Biochemist: The target is an XRE family transcriptional regulator from Pseudomonadota, possibly just one domain: MMLRLWQRERGYSDTDAGAHFGVTRQTWLRWKGGAVPGPAHMIELFRDGVAQPNDFYDLPELVAPRKAA

The starting binder is a nanobody, numbered sequentially along its chain: QVQLVESGGGLVQAGGSLRLSCAASGNILSDYRVGWYRQTPGSQRELVATIEMKIGGPAGNTNYVDSVKGRFTISGDNAKNTVYLQMSSLKPEDTAVYYCNLKSADVALFILYDYWGQGTQVTVSS

A model of the two together, with the target as the first chain:
Amino acid sequence: MMLRLWQRERGYSDTDAGAHFGVTRQTWLRWKGGAVPGPAHMIELFRDGVAQPNDFYDLPELVAPRKAA
Amino acid sequence: QVQLVESGGGLVQAGGSLRLSCAASGNILSDYRVGWYRQTPGSQRELVATIEMKIGGPAGNTNYVDSVKGRFTISGDNAKNTVYLQMSSLKPEDTAVYYCNLKSADVALFILYDYWGQGTQVTVSS
Repeated sequence: MMLRLWQRERGYSDTDAGAHFGVTRQTWLRWKGGAVPGPAHMIELFRDGVAQPNDFYDLPELVAPRKAA
Repeated sequence: QVQLVESGGGLVQAGGSLRLSCAASGNILSDYRVGWYRQTPGSQRELVATIEMKIGGPAGNTNYVDSVKGRFTISGDNAKNTVYLQMSSLKPEDTAVYYCNLKSADVALFILYDYWGQGTQVTVSS
């Protein structure tokens, strides 16, 4: 999930990562667990390259083919 | 269009306090988030704190990065469209240009509005 990579590359705590988008630590943790952000935050996450639609949705038309594990 | 003007920067001794102001003007037609950022030469802008601002309502939730919790307080005056950053227990490493940022989303049009001020210098001497 791109959220986890984005946070790791910057060394942000969960608190700092959440603050970056105006949300609590708890909300940031829920997003990393797959909870779908509200539309305004989703726009920001996509525009800033922090996430992409398939981080939150299994969208066959938008998801690159996956190989078996 | 929205314009942001920061003020309140200056020179202060370590342990001192400053209050920064960010006054927003123009047509702000929806709820928005104001963030204070800071930047030193050779580094990227770093988030400091955010506050959610509601049209016609009281200021909403605040968030702080770990490095400023307990020392900085962000607040808003919705009647004046102005956000403040009260900085206390200042340290030399707080020396930076401080910028305010205003973000507002139009969900129907899938647009993120993103405005920046010109910045105000804060210098903390030892």

Where does it sit?

Structural biologist: On a mostly helical site. The binder's framework meets the target between Ser13 and Val23, while CDR3 lies along the target helix bearing Pro39, Ala40, Ile43, Glu44, Arg47 and Asp48. All structures and binding outcomes here are computed, not measured.

Biochemist: The first trial is L112Q in the binder's CDR3, where leucine rests against target Glu44. Which way does binding move?

Structural biologist: Downward, in the prediction. The variant has no reliable pose, so contacts cannot explain why. We keep the starting design.

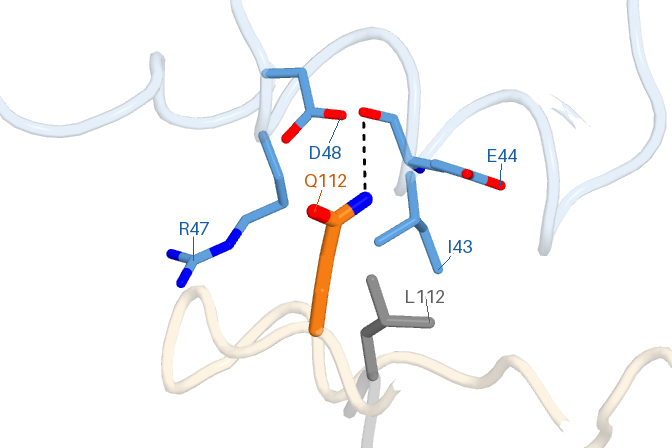
L112Q near target Ile43, Glu44, Arg47 and Asp48, with the old side chain gray, the new one orange and target residues blue. Here and below, any dashes link polar atoms that lie close in one sampled model; a bond that most other predictions lack is treated as absent in the text.

Biochemist: Take E52Q+V107Y+L112V. Glu52 in CDR2 grazes target Gly22, Val107 in CDR3 contacts target Pro39, Ala40 and Ile43, and Leu112 meets target Glu44. Is the complex destabilised?

Structural biologist: Yes, that is predicted, and the placement becomes uncertain. Tyrosine may be too bulky for valine's spot, but the three changes cannot be separated.

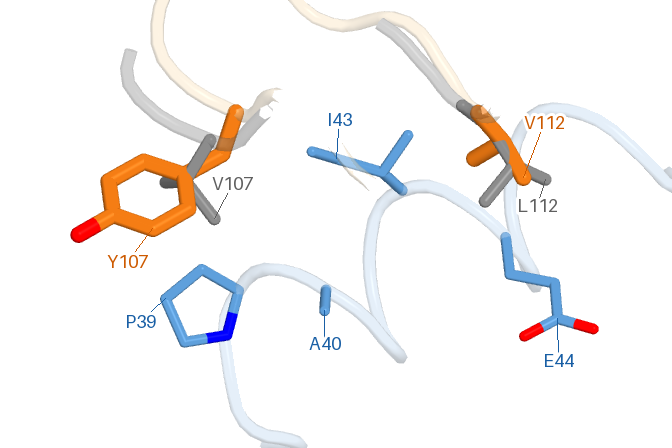
V107Y and L112V near target Pro39, Ala40, Ile43 and Glu44.

Biochemist: Lys103 in CDR3 lies against target Glu44. Which binds more strongly, K103N or the running best?

Structural biologist: The running best is predicted to. The variant finds no dependable pose. Asparagine is shorter and neutral, so it probably loses an attraction to that acidic side chain.

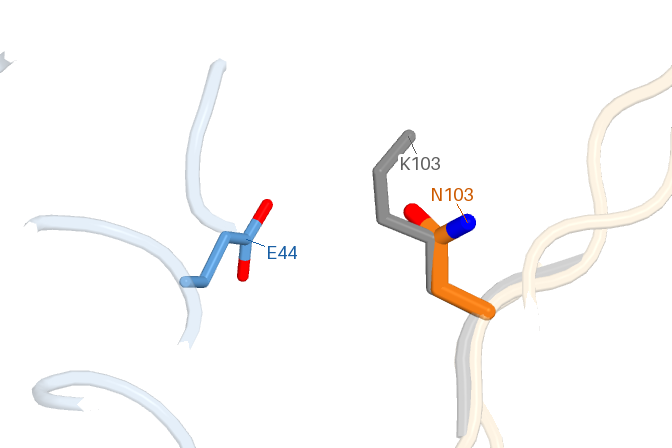
K103N overlaid on the earlier pose, beside target Glu44.

Biochemist: Arg33 in CDR1 touches target Phe21 and Gly22, hydrogen-bonds to the Phe21 backbone and forms a salt bridge with target Glu44. Would R33P loosen the hold?

Structural biologist: Yes, the modelled hold loosens, with no convincing pose. Proline offers neither charge nor a hydrogen-bond donor, so it presumably forfeits both links.

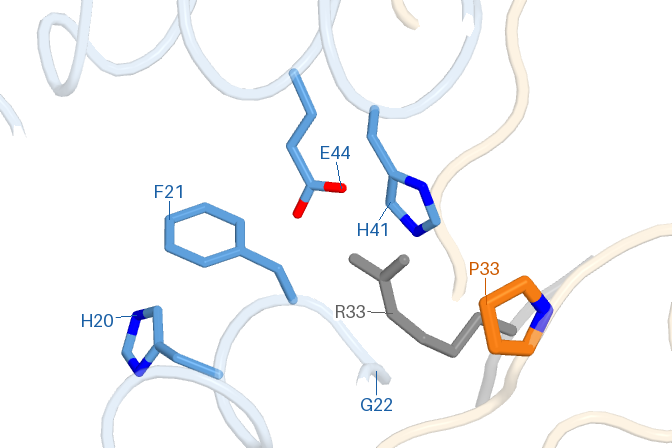
R33P overlaid on the earlier pose, near target Phe21, Gly22 and Glu44.

Biochemist: Consider F110L+L112F+D114S, all in CDR3. Phe110 contacts target Ile43 and Arg47, with a backbone hydrogen bond to the latter. Leu112 meets target Glu44, and Asp114 has no consistent partner. Worth it?

Structural biologist: Probably not; binding is predicted to fall. Moving the aromatic ring along the loop might spoil the fit, but without a trustworthy pose that is a guess.

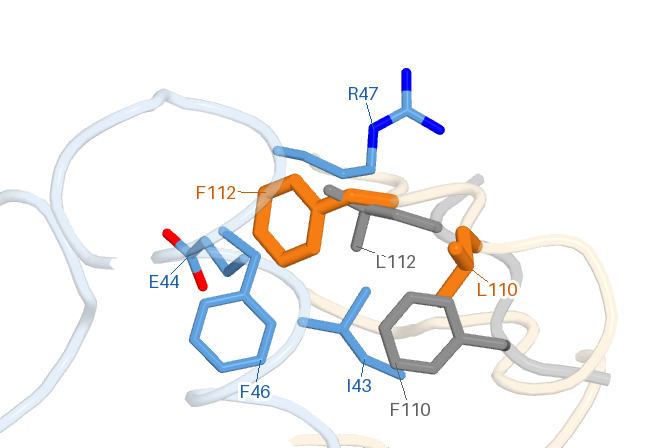
F110L and L112F near target Ile43, Glu44 and Arg47.

Biochemist: In R33N+E52D+K103I, Arg33 and Lys103 both start against target Glu44, and Glu52 skims target Gly22. What happens to binding?

Structural biologist: Predicted binding deteriorates, and the pose is unresolved. Removing both positive charges beside Glu44 is a plausible cause.

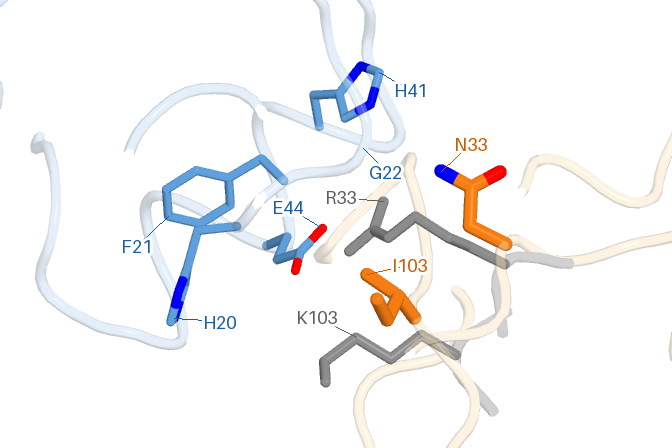
R33N and K103I overlaid on the earlier pose, near target Phe21 and Glu44.

Biochemist: Now R33Y+K103R+F110Y. Arg33 links target Phe21 and Glu44, Lys103 adjoins that glutamate, and Phe110 lies on target Ile43 and Arg47. Does this destabilise the complex?

Structural biologist: Yes, the prediction is a less stable complex with no clear pose. Tyr33 cannot make arginine's salt bridge, which may matter, though this trial cannot judge the changes individually.

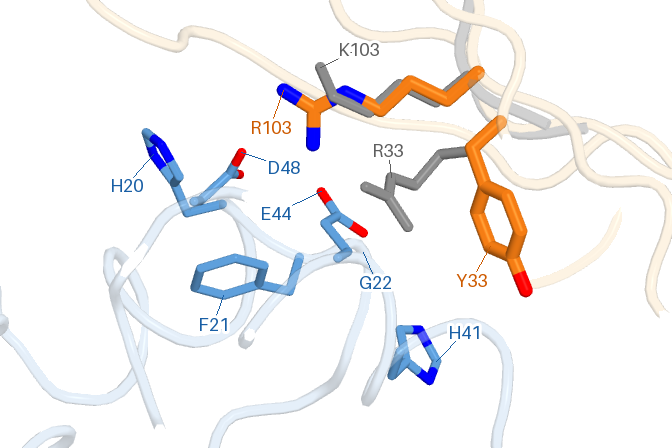
R33Y and K103R overlaid on the earlier pose, near target Phe21, Glu44 and Asp48.

Biochemist: Rank K103R alone, replacing the lysine against target Glu44, against the running best.

Structural biologist: The variant is predicted to be stronger and becomes the running best. Arg103 still lies against Glu44 and now forms salt bridges with both it and target Asp48, although binder Asn63 loses touch with target Val23. Arginine's longer reach and broad charged tip probably let it span both acids. That points to the tyrosines as the trouble in the previous trial.

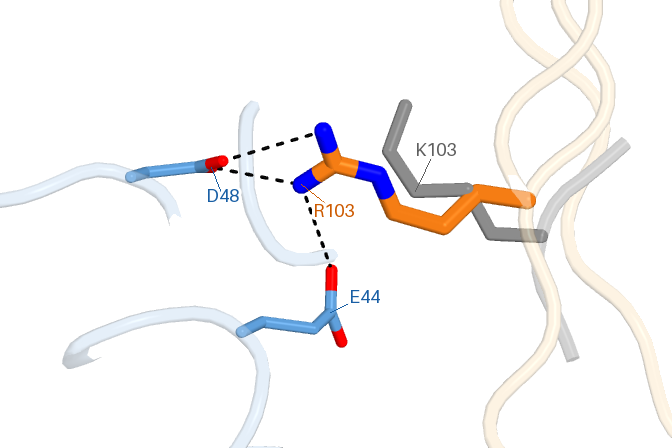
K103R beside target Glu44 and Asp48.

Biochemist: Val107 now sits on target Pro39 and Ala40. Would V107I loosen the hold?

Structural biologist: No, the computed hold is about the same, so valine stays. Isoleucine touches the same residues, and binder Asn63 regains target Val23. The extra carbon seems tolerated but finds no new partner.

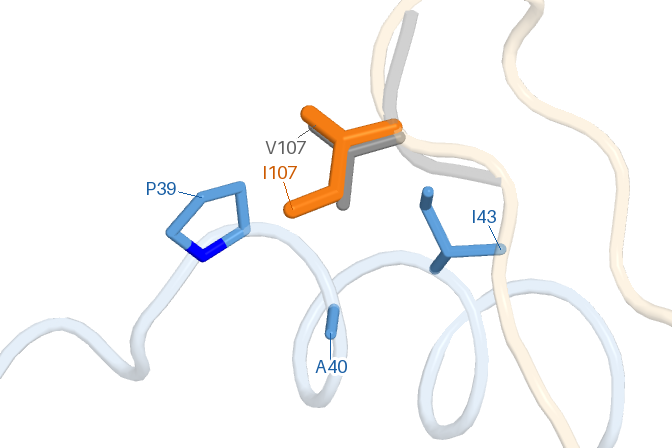
V107I near target Pro39, Ala40 and Ile43.

Biochemist: How about R33K+V107P+F110N? Arg33 ties target Phe21 to Glu44, Val107 covers target Pro39 and Ala40, and Phe110 rests on target Ile43. Worth making?

Structural biologist: Probably not; binding is predicted to fall sharply, with no credible pose. Lysine keeps the charge but may not bridge both partners, proline constrains the loop, and asparagine puts a polar group on a hydrophobic patch. Any of these could contribute.

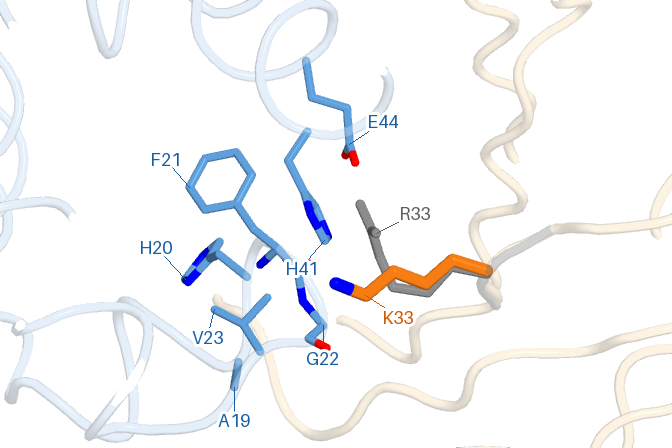
R33K overlaid on the earlier pose, near target Phe21, Gly22 and Glu44.

Biochemist: Next is A105V+V107I+F110I in CDR3. Ala105 touches target Ala40, Val107 target Pro39 and Ala40, and Phe110 target Ile43. Which direction does binding take?

Structural biologist: Upward, by prediction, and all three carry forward. Val105 reaches Ile43 as well as Ala40, while both isoleucines keep their predecessors' partners. Elsewhere, binder Asn63 recovers target Val23 and binder Leu112 leaves target Glu44. Branched hydrophobic side chains seem to suit this helix face. Since V107I alone was neutral, the gain probably involves 105 or 110.

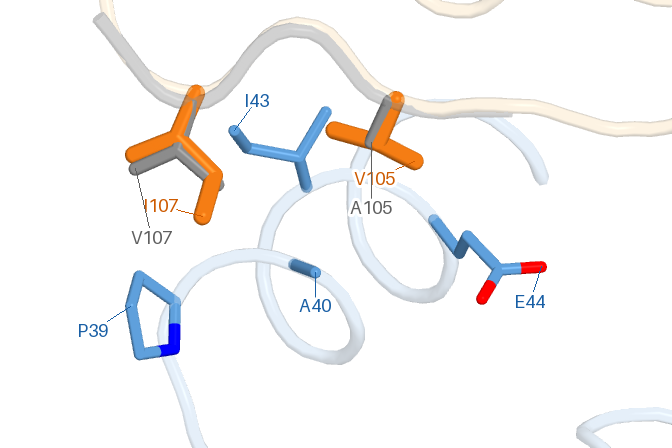
A105V and V107I near target Pro39, Ala40, Ile43 and Glu44.

Biochemist: For R33Y+E52H+D106Y, Arg33 holds target Phe21, Gly22 and Glu44, Glu52 brushes that glycine, and Asp106 in CDR3 has no lasting contact. Would you expect destabilisation?

Structural biologist: Yes, severe destabilisation is predicted, and the binder cannot be placed reliably. Losing Arg33 is my suspect, given the other replacements there, but the added rings at 52 and 106 could also interfere.

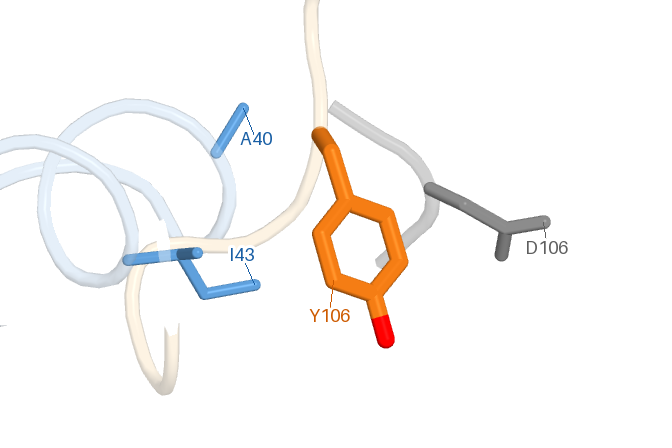
D106Y overlaid on the earlier pose, near target Ala40 and Ile43.

Biochemist: Take E52Q+V105I+L112Q. Glu52 grazes target Gly22, Val105 contacts target Ala40 and Ile43, and Leu112 now lies on target Arg47. Is the variant or the running best stronger?

Structural biologist: The variant appears stronger in the prediction and becomes the running best. Ile105 extends its contact to target Glu44. Gln112 stays on Arg47 and adds a hydrogen bond to target Asp48, while Gln52 has no regular contact. Fuller packing and the new bond could both help. L112Q alone hurt the starting design, so either its surroundings now suit it or the other changes outweigh it.

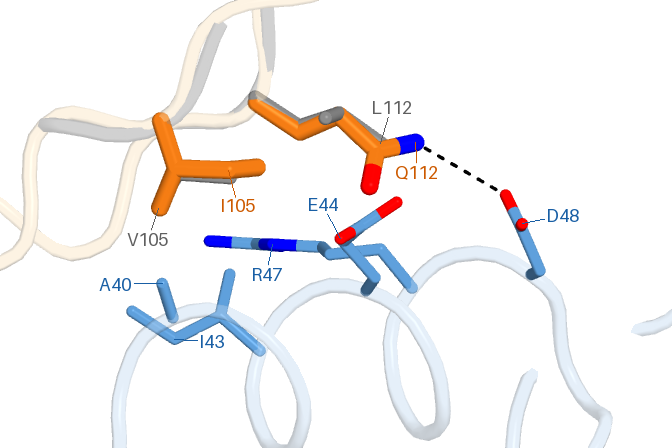
V105I and L112Q near target Ala40, Ile43, Glu44, Arg47 and Asp48.

Biochemist: Asp106 just brushes target Ile43. Does D106Q loosen the hold?

Structural biologist: No, the predicted hold is essentially unchanged, and aspartate stays. Glutamine makes the same marginal contact, so charge probably matters little at this peripheral position.

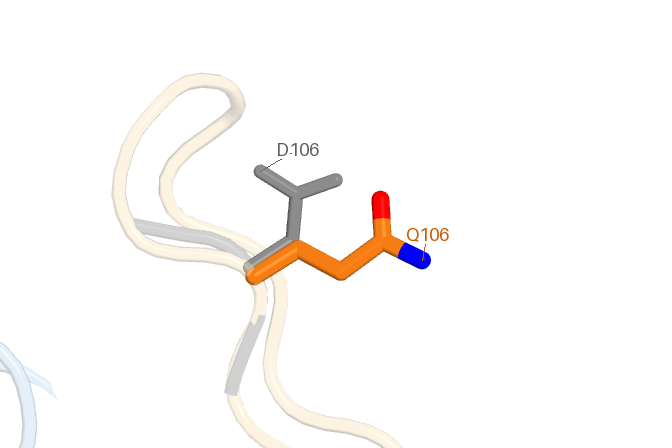
D106Q, with no target residue close enough to be drawn.

Biochemist: Consider R33L+I107P+I110L. Arg33 bonds to target Phe21 and Glu44, Ile107 sits on target Pro39 and Ala40, and Ile110 contacts target Ile43 while its backbone bonds to target Arg47. Worth it?

Structural biologist: Probably not; a large drop in binding is predicted, with no settled pose. Leucine cannot reproduce Arg33's polar links, and proline may distort CDR3, though their shares are unknown.

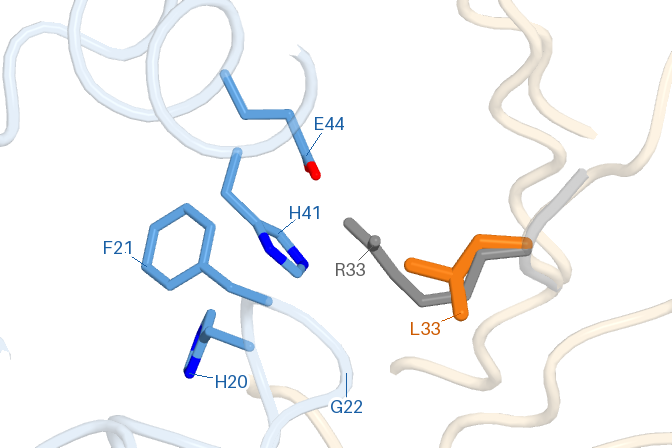
R33L overlaid on the earlier pose, near target Phe21, Gly22 and Glu44.

Biochemist: Arg103 forms salt bridges with target Glu44 and Asp48. Which way does R103T move binding?

Structural biologist: Steeply downward in the prediction, leaving no dependable pose. Short, neutral threonine can make neither bridge. Together with the asparagine result, this suggests the position needs both length and positive charge.

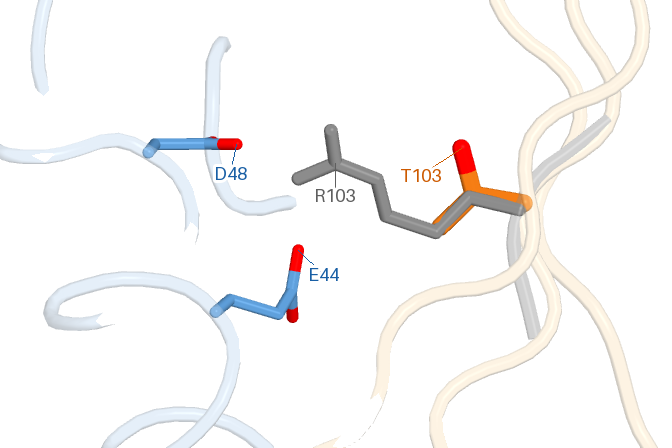
R103T overlaid on the earlier pose, beside target Glu44 and Asp48.

Biochemist: I105A+I107V+Q112L restores three starting residues. Ile105 contacts target Ala40, Ile43 and Glu44, Ile107 covers target Pro39 and Ala40, and Gln112 lies on target Arg47 and bonds to target Asp48. Is the complex destabilised?

Structural biologist: Yes, it is predicted to be less stable, so the running best stands. Ala105 reaches only Ala40, and Leu112 touches Glu44 and Arg47 but loses the Asp48 bond. Val107 picks up Ile43, and binder Thr50 gains a hydrogen bond to the backbone of target Ala19, but these apparently do not compensate. The losses at 105 and 112 are the likelier causes.

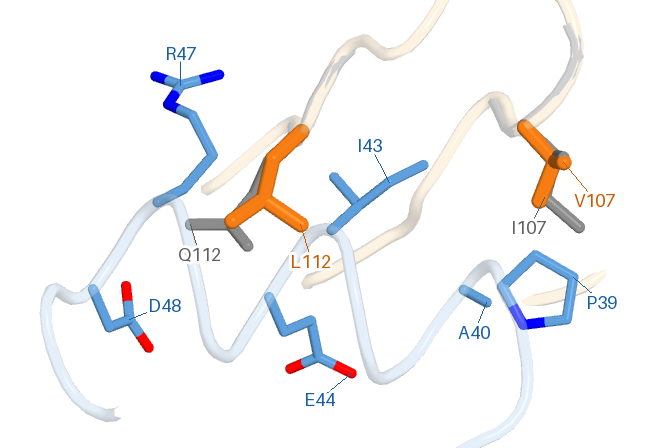
I107V and Q112L near target Pro39, Ala40, Ile43, Glu44, Arg47 and Asp48.

Biochemist: Which design comes out best overall?

Structural biologist: The one carrying E52Q+K103R+A105I+V107I+F110I+L112Q. It is predicted to bind far better than the start, with moderate confidence in its interface. Its sequence is: QVQLVESGGGLVQAGGSLRLSCAASGNILSDYRVGWYRQTPGSQRELVATIQMKIGGPAGNTNYVDSVKGRFTISGDNAKNTVYLQMSSLKPEDTAVYYCNLRSIDIALIIQYDYWGQGTQVTVSS

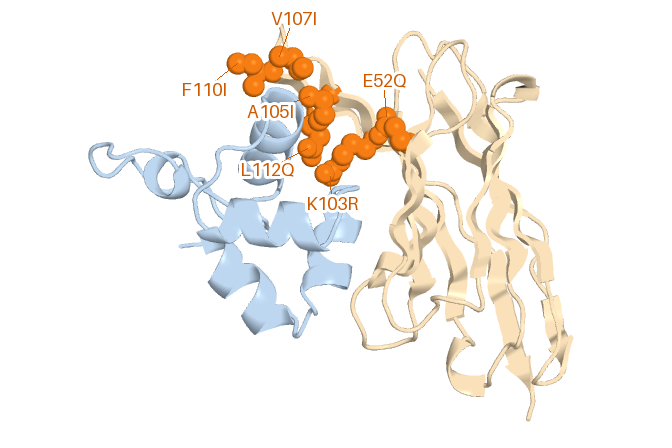
The final complex, with the target pale blue, the binder pale orange and side chains that differ from the start as orange spheres.

Biochemist: So what does this target want from a binder?

Structural biologist: The predictions favor two binder arginines at its acidic patch: Arg33 linking the target's Phe21 backbone to Glu44, and Arg103 spanning target Glu44 and Asp48. They also favor branched hydrophobic side chains at binder positions 105, 107 and 110, covering target Pro39, Ala40 and Ile43, with valine and isoleucine comparable at 107. Gln112 can bond to target Asp48, but it appears in a gain only alongside other changes. Binder framework residues Leu47, Asn63, Val65 and Asp66 supply the contacts from target Ser13 to Val23, and were never varied.

The predictions argue against short, neutral residues at 103 and against replacing Arg33, since every variant that did so fared worse. Proline or tyrosine at 107 and polar residues at 110 also look risky, though they were tried only in combinations.